# A nanobody against a bacterial HEPN domain-containing protein

Target, a bacterial HEPN domain-containing protein: MGRHRGRPRQTELRRAVSAAYYAIFHVLAACGANLLVGTTRAHRSQPAWRQTYRSLEHRQAKNQCNIRQVMNRFPADIQAFGEQFVAMQVRRHEADYDPLATFSRSTVQQWIDETEKVIDLFQKTQRLDRCAFAVFVLFKLRR

Starting nanobody, numbered sequentially along its chain: QVQLQESGGGLVQAGGSLRLSCAASGNIYDINSMGWYRQAPGKEREFVAAITLWDKAEYADSVKGRFTISRDNAKNTVYLQMNSLKPEDTAVYYCASRFGSYWGQGTQVTVSS

Predicted structure:
């Protein structure tokens, strides 16, 4: 139960924002590694899986999720995932680097709940759509 | 700090049309995906339509083909074009964020037979 029920410390709220962002970030990284390399240890290269997982870059993924001409091709639940990813990255940056930003418990909880809903819906989308999205965010389009 | 203001409701005869508007203000990351819900007297609030930031629309089966959701991101406004209205479309229509975290006050739509 047990926590102080009044105004929580800003450091705790900032950590919660960062944790929510890393949850959605790591869902995307795992999605890419599993779909491109393989899900089971017995049937995949562990070094390749690790390299693919680690290839997701914060700024690049945000930039790709803002490319309307490609994002509008995905189902709505993948588009919502991309929207939440960008929003949470911006919020995490404020939580990590803006000493004047303040966060309320209710707003942070709302962001956590939205992030959980978006992740759940994303994982229920068609495998081929998730694969196409993962490729799009992991790799720049050749130009 | 998100504020949603619906307009465009009213009384219309069956077969008619209405266009609802929802003006949104506040932090843009809180109003990316938006939608419309409705509640008829004595019934639970139900999903009508939603639209992503990039114009991908979803609809309840009961309104597909008759209703069109759209948005103007320059104005932070979401629209619901309602055609071929039926008496069963009578309800208070609410603009809301996609996951129901923010709601407008609602606008009444009444369809007479």
């Amino acid at each position: 139960m047990g926590r102080h029920r009044g105004r929580p410390r800003q450091t705790e709220l900032r950590r919660a924002v960062s944790a929510a962002y890393y949850a959605i970030f790591h869902v995307l990284a795992a999605c890419g590694a599993n779909l491109l390399v393989g899900t089971t240890r017995a049937h995949r290269s562990q070094p390749a899986w690790r390299q693919t997982y680690r290839s997701l870059e914060h700024r690049q993924a945000k930039n790709q999720c803002n490319i309307r001409q490609v994002m509008n091709r995905f189902p709505a639940d993948i588009q919502a995932f991309g929207e939440q990813f960008v929003a949470m990255q911006v919020r995490r940056h404020e939580a990590d680097y803006d000493p004047l930003a303040t966060f309320s418990r209710s707003t942070v909880q709302q962001w956590i709940d939205e992030t959980e809903k978006v992740i759940d819906l994303f994982q229920k989308t068609q495998r081929l759509d998730r694969c196409a999205f993962a490729v799009f965010v992991l790799f720049k389009l050749r130009r | 700090q998100v504020q949603l203001q619906e307009s465009g409701g009213g009384l219309v005869q069956a077969g008619g049309s209405l266009r609802l508007s929802c003006a949104a203000s506040g932090n843009i990351y809180d109003i990316n995906s938006m939608g419309w819900y409705r509640q008829a007297p004595g019934k639970e609030r139900e999903f009508v339509a939603a639209i992503t930031l990039w114009d991908k629309a979803e609809y309840a089966d009961s309104v597909k083909g008759r209703f069109t959701i759209s948005r103007d991101n320059a104005k932070n406004t979401v629209y619901l074009q309602m055609n071929s209205l039926k008496p069963e479309d009578t309800a208070v229509y609410y603009c809301a964020s996609r996951f129901g975290s923010y709601w407008g006050q609602g606008t009444q739509v009444t369809v007479s037979s």

All structures and outcomes below were computed rather than measured, so real binding may differ.

## D30→F

The predicted affinity conferred by D30→F trailed that of the starting design. In the binder's CDR1 loop, D30 had formed a salt bridge with target R91 and a hydrogen bond with target W111. Phenylalanine could reproduce neither bond, which probably explained why the mutant had no reliable placement on the target.

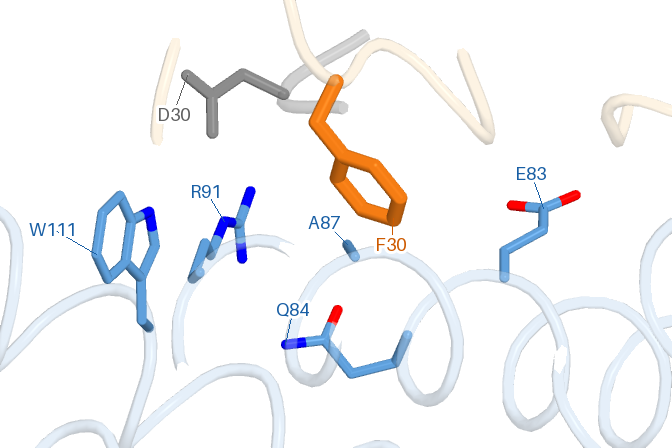
D30→F overlaid on the earlier pose near target R91 and W111, with the old side chain gray, the new one orange and target residues blue. Each close-up shows one of several predicted models, with close polar atoms joined by dashes; only those that persist from model to model count as bonds in the text.

## Y29→S, D30→S and E58→T

With Y29→S, D30→S and E58→T included, the binder was expected to underperform the starting design. Binder Y29 had rested against target A87 and V90, and serine offered far less surface for packing. The mutant also lost the charge at position 30, while removing E58 from CDR2 eliminated a possible repulsion from target D77. Its pose was uncertain, and the three effects could not be separated.

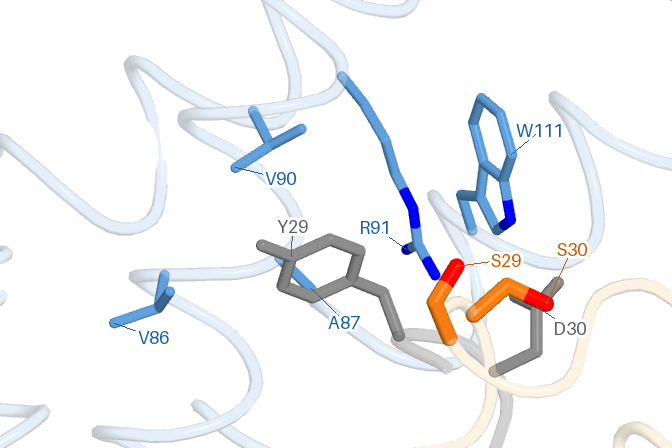
Y29→S and D30→S beside target A87, V90, R91 and W111.

## S97→R

S97→R yielded a binder predicted to grip the target more firmly than the starting design. Binder S97, in CDR3, had made no consistent contact, whereas arginine reached target E114, lay against it and formed a salt bridge. Binder S101 lost its hydrogen bond to that glutamate, but the new charge pair apparently more than compensated. This mutant became the best design so far.

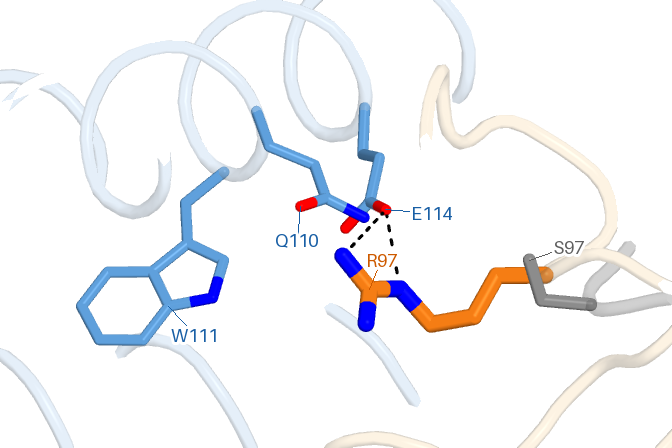
S97→R with target Q110, W111 and E114.

## L53→M

Carrying L53→M, the binder was predicted to attach about as firmly as the best design so far. Both CDR2 residues packed against target E83 and hydrogen-bonded to it through the backbone. Exchanging one medium-sized nonpolar side chain for another thus left the local contacts intact. Leucine was retained.

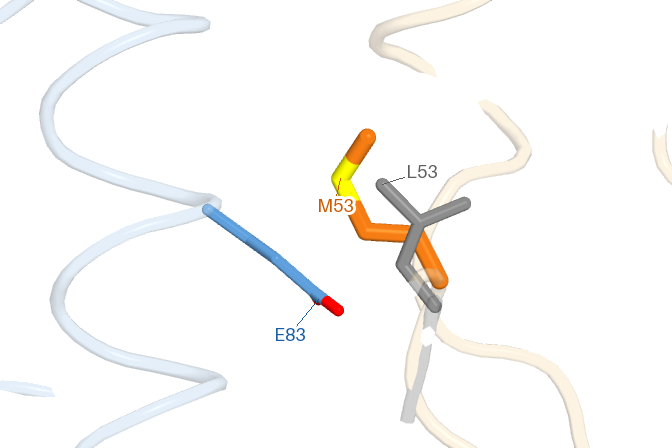
L53→M beside target E83.

## Y29→S, D30→S and F99→R

What Y29→S, D30→S and F99→R did to predicted binding was reduce it sharply, leaving no dependable pose. Binder F99, in CDR3, had nestled among target A80, K117, V118 and L121. Arginine would bring a positive charge to this largely nonpolar patch, close to a lysine. That mismatch was a plausible cause, but the two CDR1 mutations could also have contributed.

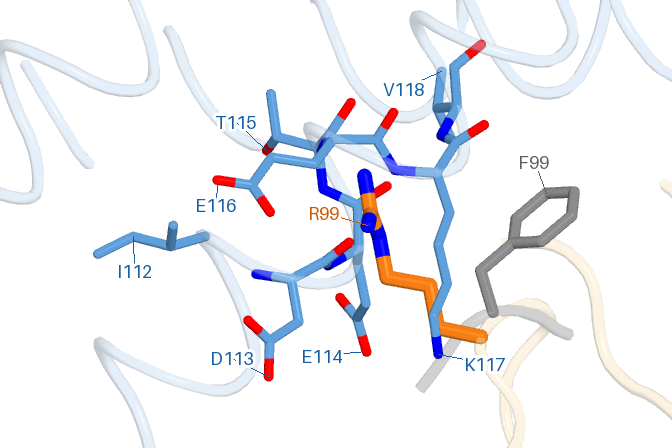
F99→R overlaid on the earlier pose near target E114, K117 and V118.

## D30→E, R97→K and Y102→S

The computed affinity conferred by D30→E, R97→K and Y102→S exceeded that of the best design so far. Binder E30 kept the salt bridge to target R91 and restored the hydrogen bond to W111, which had lapsed by this stage. Binder K97 preserved the bridge to target E114, while S102 only grazed target Q110, where tyrosine had packed.

These four charged residues formed a cluster in which binder E30 also approached target E114, and binder K97 approached target R91. The attractions apparently outweighed those like-charge contacts. No single mutation could be credited, and all three were carried forward.

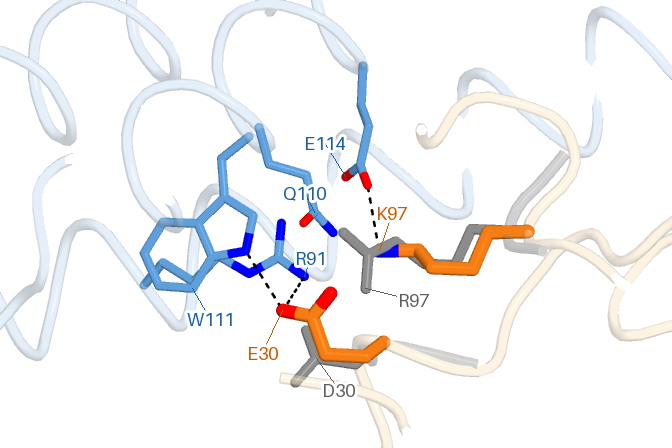
D30→E and R97→K among target R91, Q110, W111 and E114.

## K56→G

With K56→G included, the binder was expected to track the best design so far closely. Binder K56, in CDR2, had lain against target A76 and Q79. Glycine gave up that packing but made a backbone hydrogen bond to Q79, and binder T52 gained contact with target E83. These changes may have balanced out. Lysine stayed in the design.

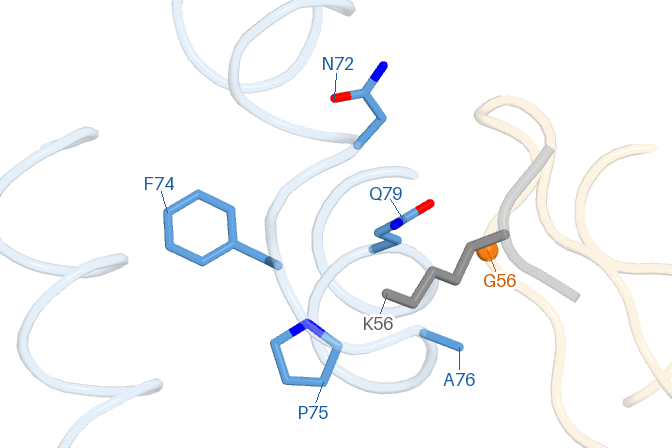
K56→G near target P75, A76 and Q79.

## L53→K

L53→K yielded a binder modelled as gripping more firmly than the best design so far. Lysine made the same backbone hydrogen bond and packing contact with target E83 as leucine had, so the contacts did not explain the gain. A positive charge near that glutamate may have helped, although no salt bridge appeared. The mutation was kept.

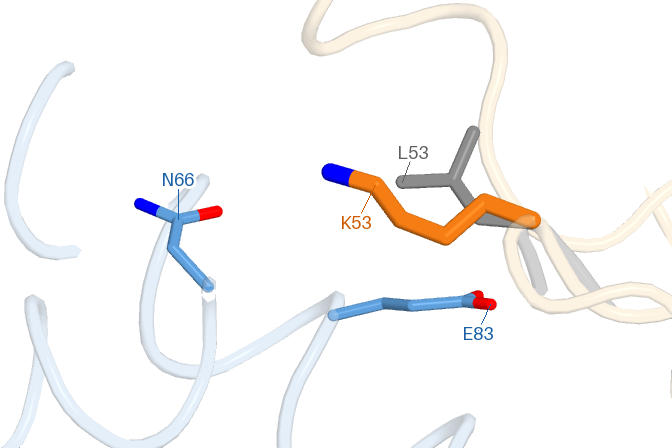
L53→K with target N66 and E83.

## S102→Y

Carrying S102→Y, the binder was expected to attach with roughly unchanged firmness. Binder S102 had no lasting contact by now, and the restored tyrosine merely brushed target Q110. This suggested that position 102 mattered little, and that the earlier triple mutant had owed its gain to position 30, position 97 or both. Serine remained.

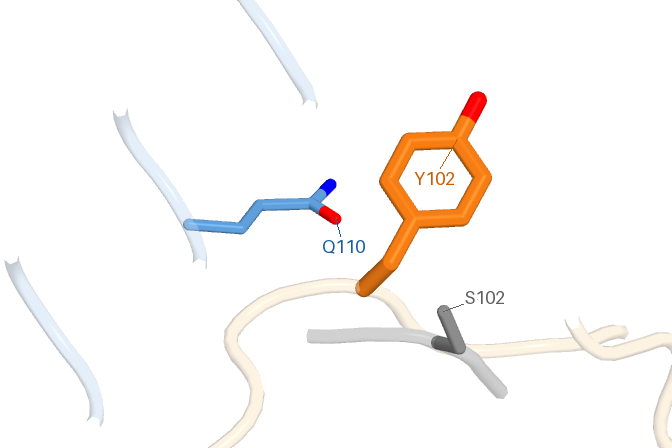
S102→Y beside target Q110.

## W54→Q

What W54→Q did to modelled binding was weaken it greatly. Binder W54, in CDR2, had spread across target N66, R68, M71 and Q79, with a backbone hydrogen bond to R68. Glutamine, being smaller, flexible and polar, probably could not replace the broad face of the indole ring. No trustworthy pose emerged.

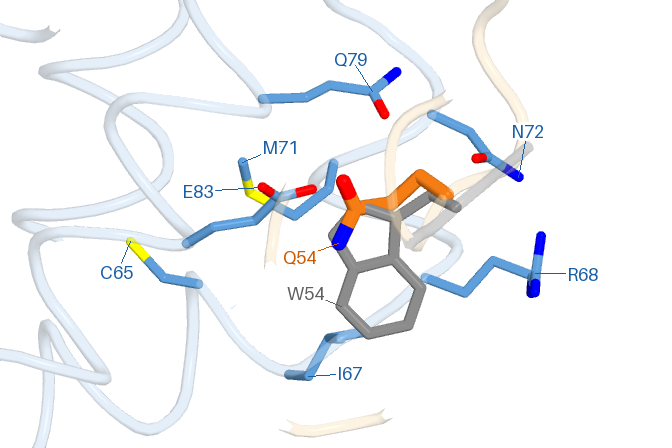
W54→Q overlaid on the earlier pose near target R68, M71 and Q79.

## T52→N

The predicted affinity conferred by T52→N fell far below that of the best design so far. Binder T52, in CDR2, had packed against target A76 and Q79 while hydrogen-bonding to Q79. Asparagine can also form hydrogen bonds, but it lacks threonine's methyl group and holds its polar atoms farther out. The mutant could not be placed with confidence, suggesting that shape mattered here as well as polarity.

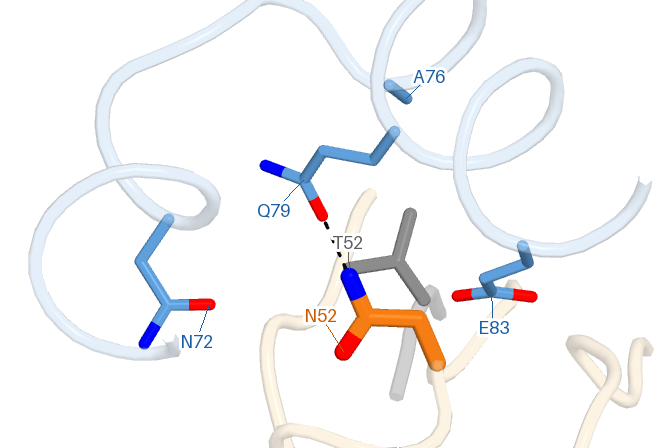
T52→N near target A76, Q79 and E83.

## R98→W

With R98→W included, the binder was predicted to underperform the best design so far. Tryptophan traded this CDR3 residue's salt bridge to target D77 for packing against target A76 and A80. Across the interface, binder Y29 lost contact with target V86 and A87, and binder E30 lost its hydrogen bond to W111. The added packing apparently did not repay these losses.

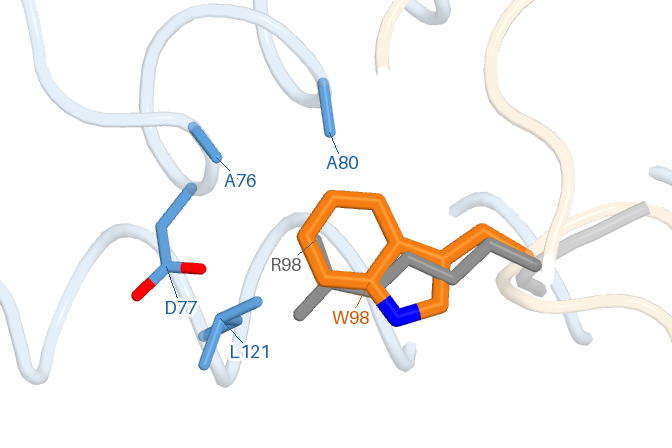
R98→W beside target A76, D77 and A80.

## K97→S

K97→S yielded a binder predicted to grip much less firmly than the best design so far. Returning to serine removed the salt bridge to target E114, along with the like-charge contact with target R91. New hydrogen bonds, from binder S101 to E114 and from binder K53 to target N66, did not make up the difference. Together with S97→R, this pointed to the value of a long, positive side chain here.

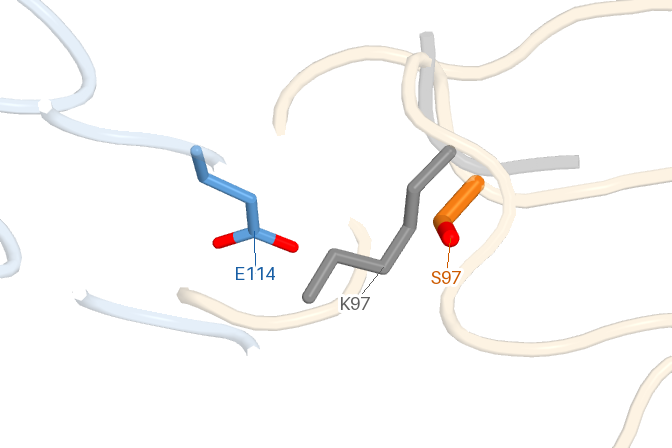
K97→S facing target E114.

## K56→S, F99→D and G100→T

Carrying K56→S, F99→D and G100→T, the binder was expected to attach far less firmly, and its pose was unresolved. Aspartate replaced the ring of binder F99 with a short, negative side chain, seemingly ill suited to target V118, L121 and the acidic E114. However, the mutant also lost the packing of binder K56 and added bulk at G100, which had just skimmed E114. Any of the three might have contributed.

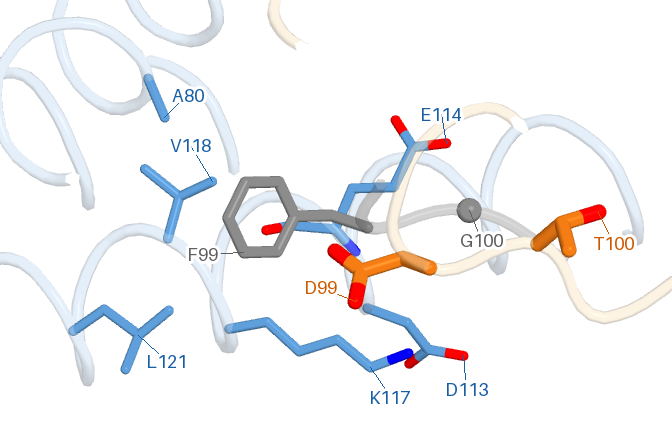
F99→D and G100→T overlaid on the earlier pose near target E114, K117, V118 and L121.

## R98→N

What R98→N did to computed binding was reduce it steeply, with no credible pose remaining. Neutral asparagine could not reproduce the salt bridge from binder R98 to target D77. It also lacked the large packing surface of tryptophan, which may explain why it fared worse than that replacement.

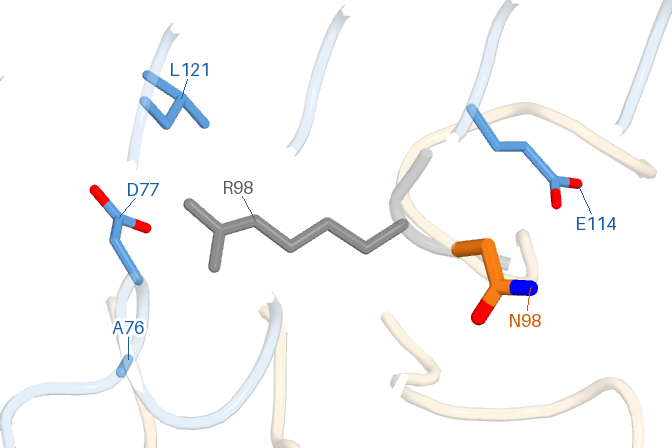
R98→N overlaid on the earlier pose near target A76 and D77.

## K56→T

The modelled affinity conferred by K56→T trailed that of the best design so far by a wide margin. Loss of the lysine's packing on target A76 and Q79 seemed an insufficient explanation, because glycine had been tolerated. Threonine branches close to the backbone and may have crowded the site or disfavored the loop's conformation. Without a reliable pose, this remained conjecture.

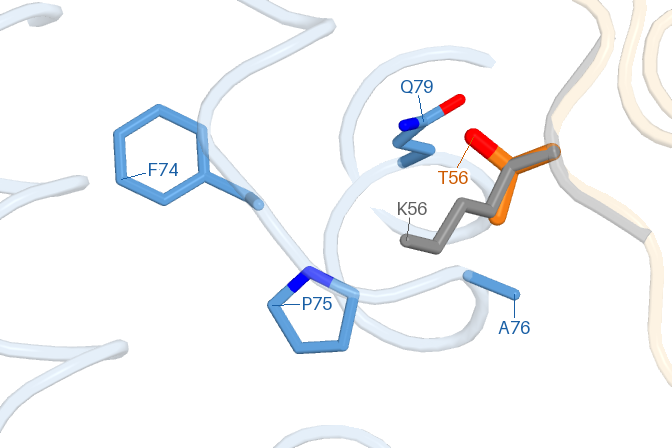
K56→T overlaid on the earlier pose near target P75, A76 and Q79.

## W54→F

With W54→F included, the binder was expected to underperform the best design so far. Phenylalanine retained all of tryptophan's contacts and added target N72, while binder K53 gained hydrogen bonds to target N66 and R68. The contacts therefore did not account for the decline. The smaller ring may have covered the site less fully, though it fared better than glutamine. Tryptophan was retained.

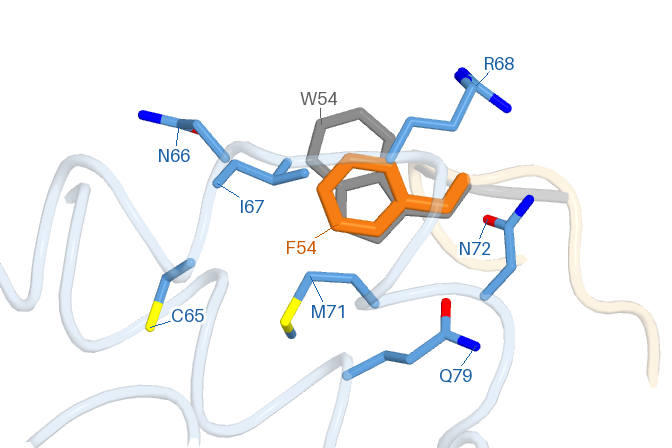
W54→F among target N66, R68, M71, N72 and Q79.

## The final design and the target's preferences

The best design overall was the L53→K mutant, which differed from the start by D30→E, L53→K, S97→K and Y102→S. It was predicted to bind far better than the starting nanobody, and its interface was modelled with confidence.

Final sequence: QVQLQESGGGLVQAGGSLRLSCAASGNIYEINSMGWYRQAPGKEREFVAAITKWDKAEYADSVKGRFTISRDNAKNTVYLQMNSLKPEDTAVYYCAKRFGSSWGQGTQVTVSS

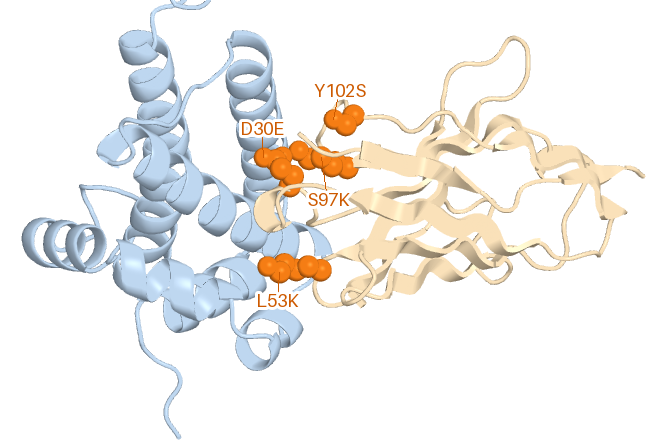
The final complex, with the target pale blue, the binder pale orange and the side chains that differ from the start shown as orange spheres.

The predictions favored a binder that matched the charges on this mostly helical surface. They supported lysine or arginine at binder position 97 for target E114, arginine at 98 for target D77, and an acidic residue at 30 for target R91. Lysine was preferred at 53, beside target E83. Binder D55 paired with target R68, and binder S33 hydrogen-bonded to E83, although neither was varied.

Shape appeared to matter too. Tryptophan was favored at binder position 54, over target R68 and M71, and threonine at 52, against target A76 and Q79. Binder Y29 and F99 covered nonpolar patches around target V90 and V118, respectively, and seemed worth keeping, though they were changed only alongside other residues. Position 102 accepted serine or tyrosine, and position 56 accepted lysine or glycine.

The predictions argued against neutral residues at binder positions 30, 97 and 98, smaller side chains at 54, asparagine at 52 and threonine at 56.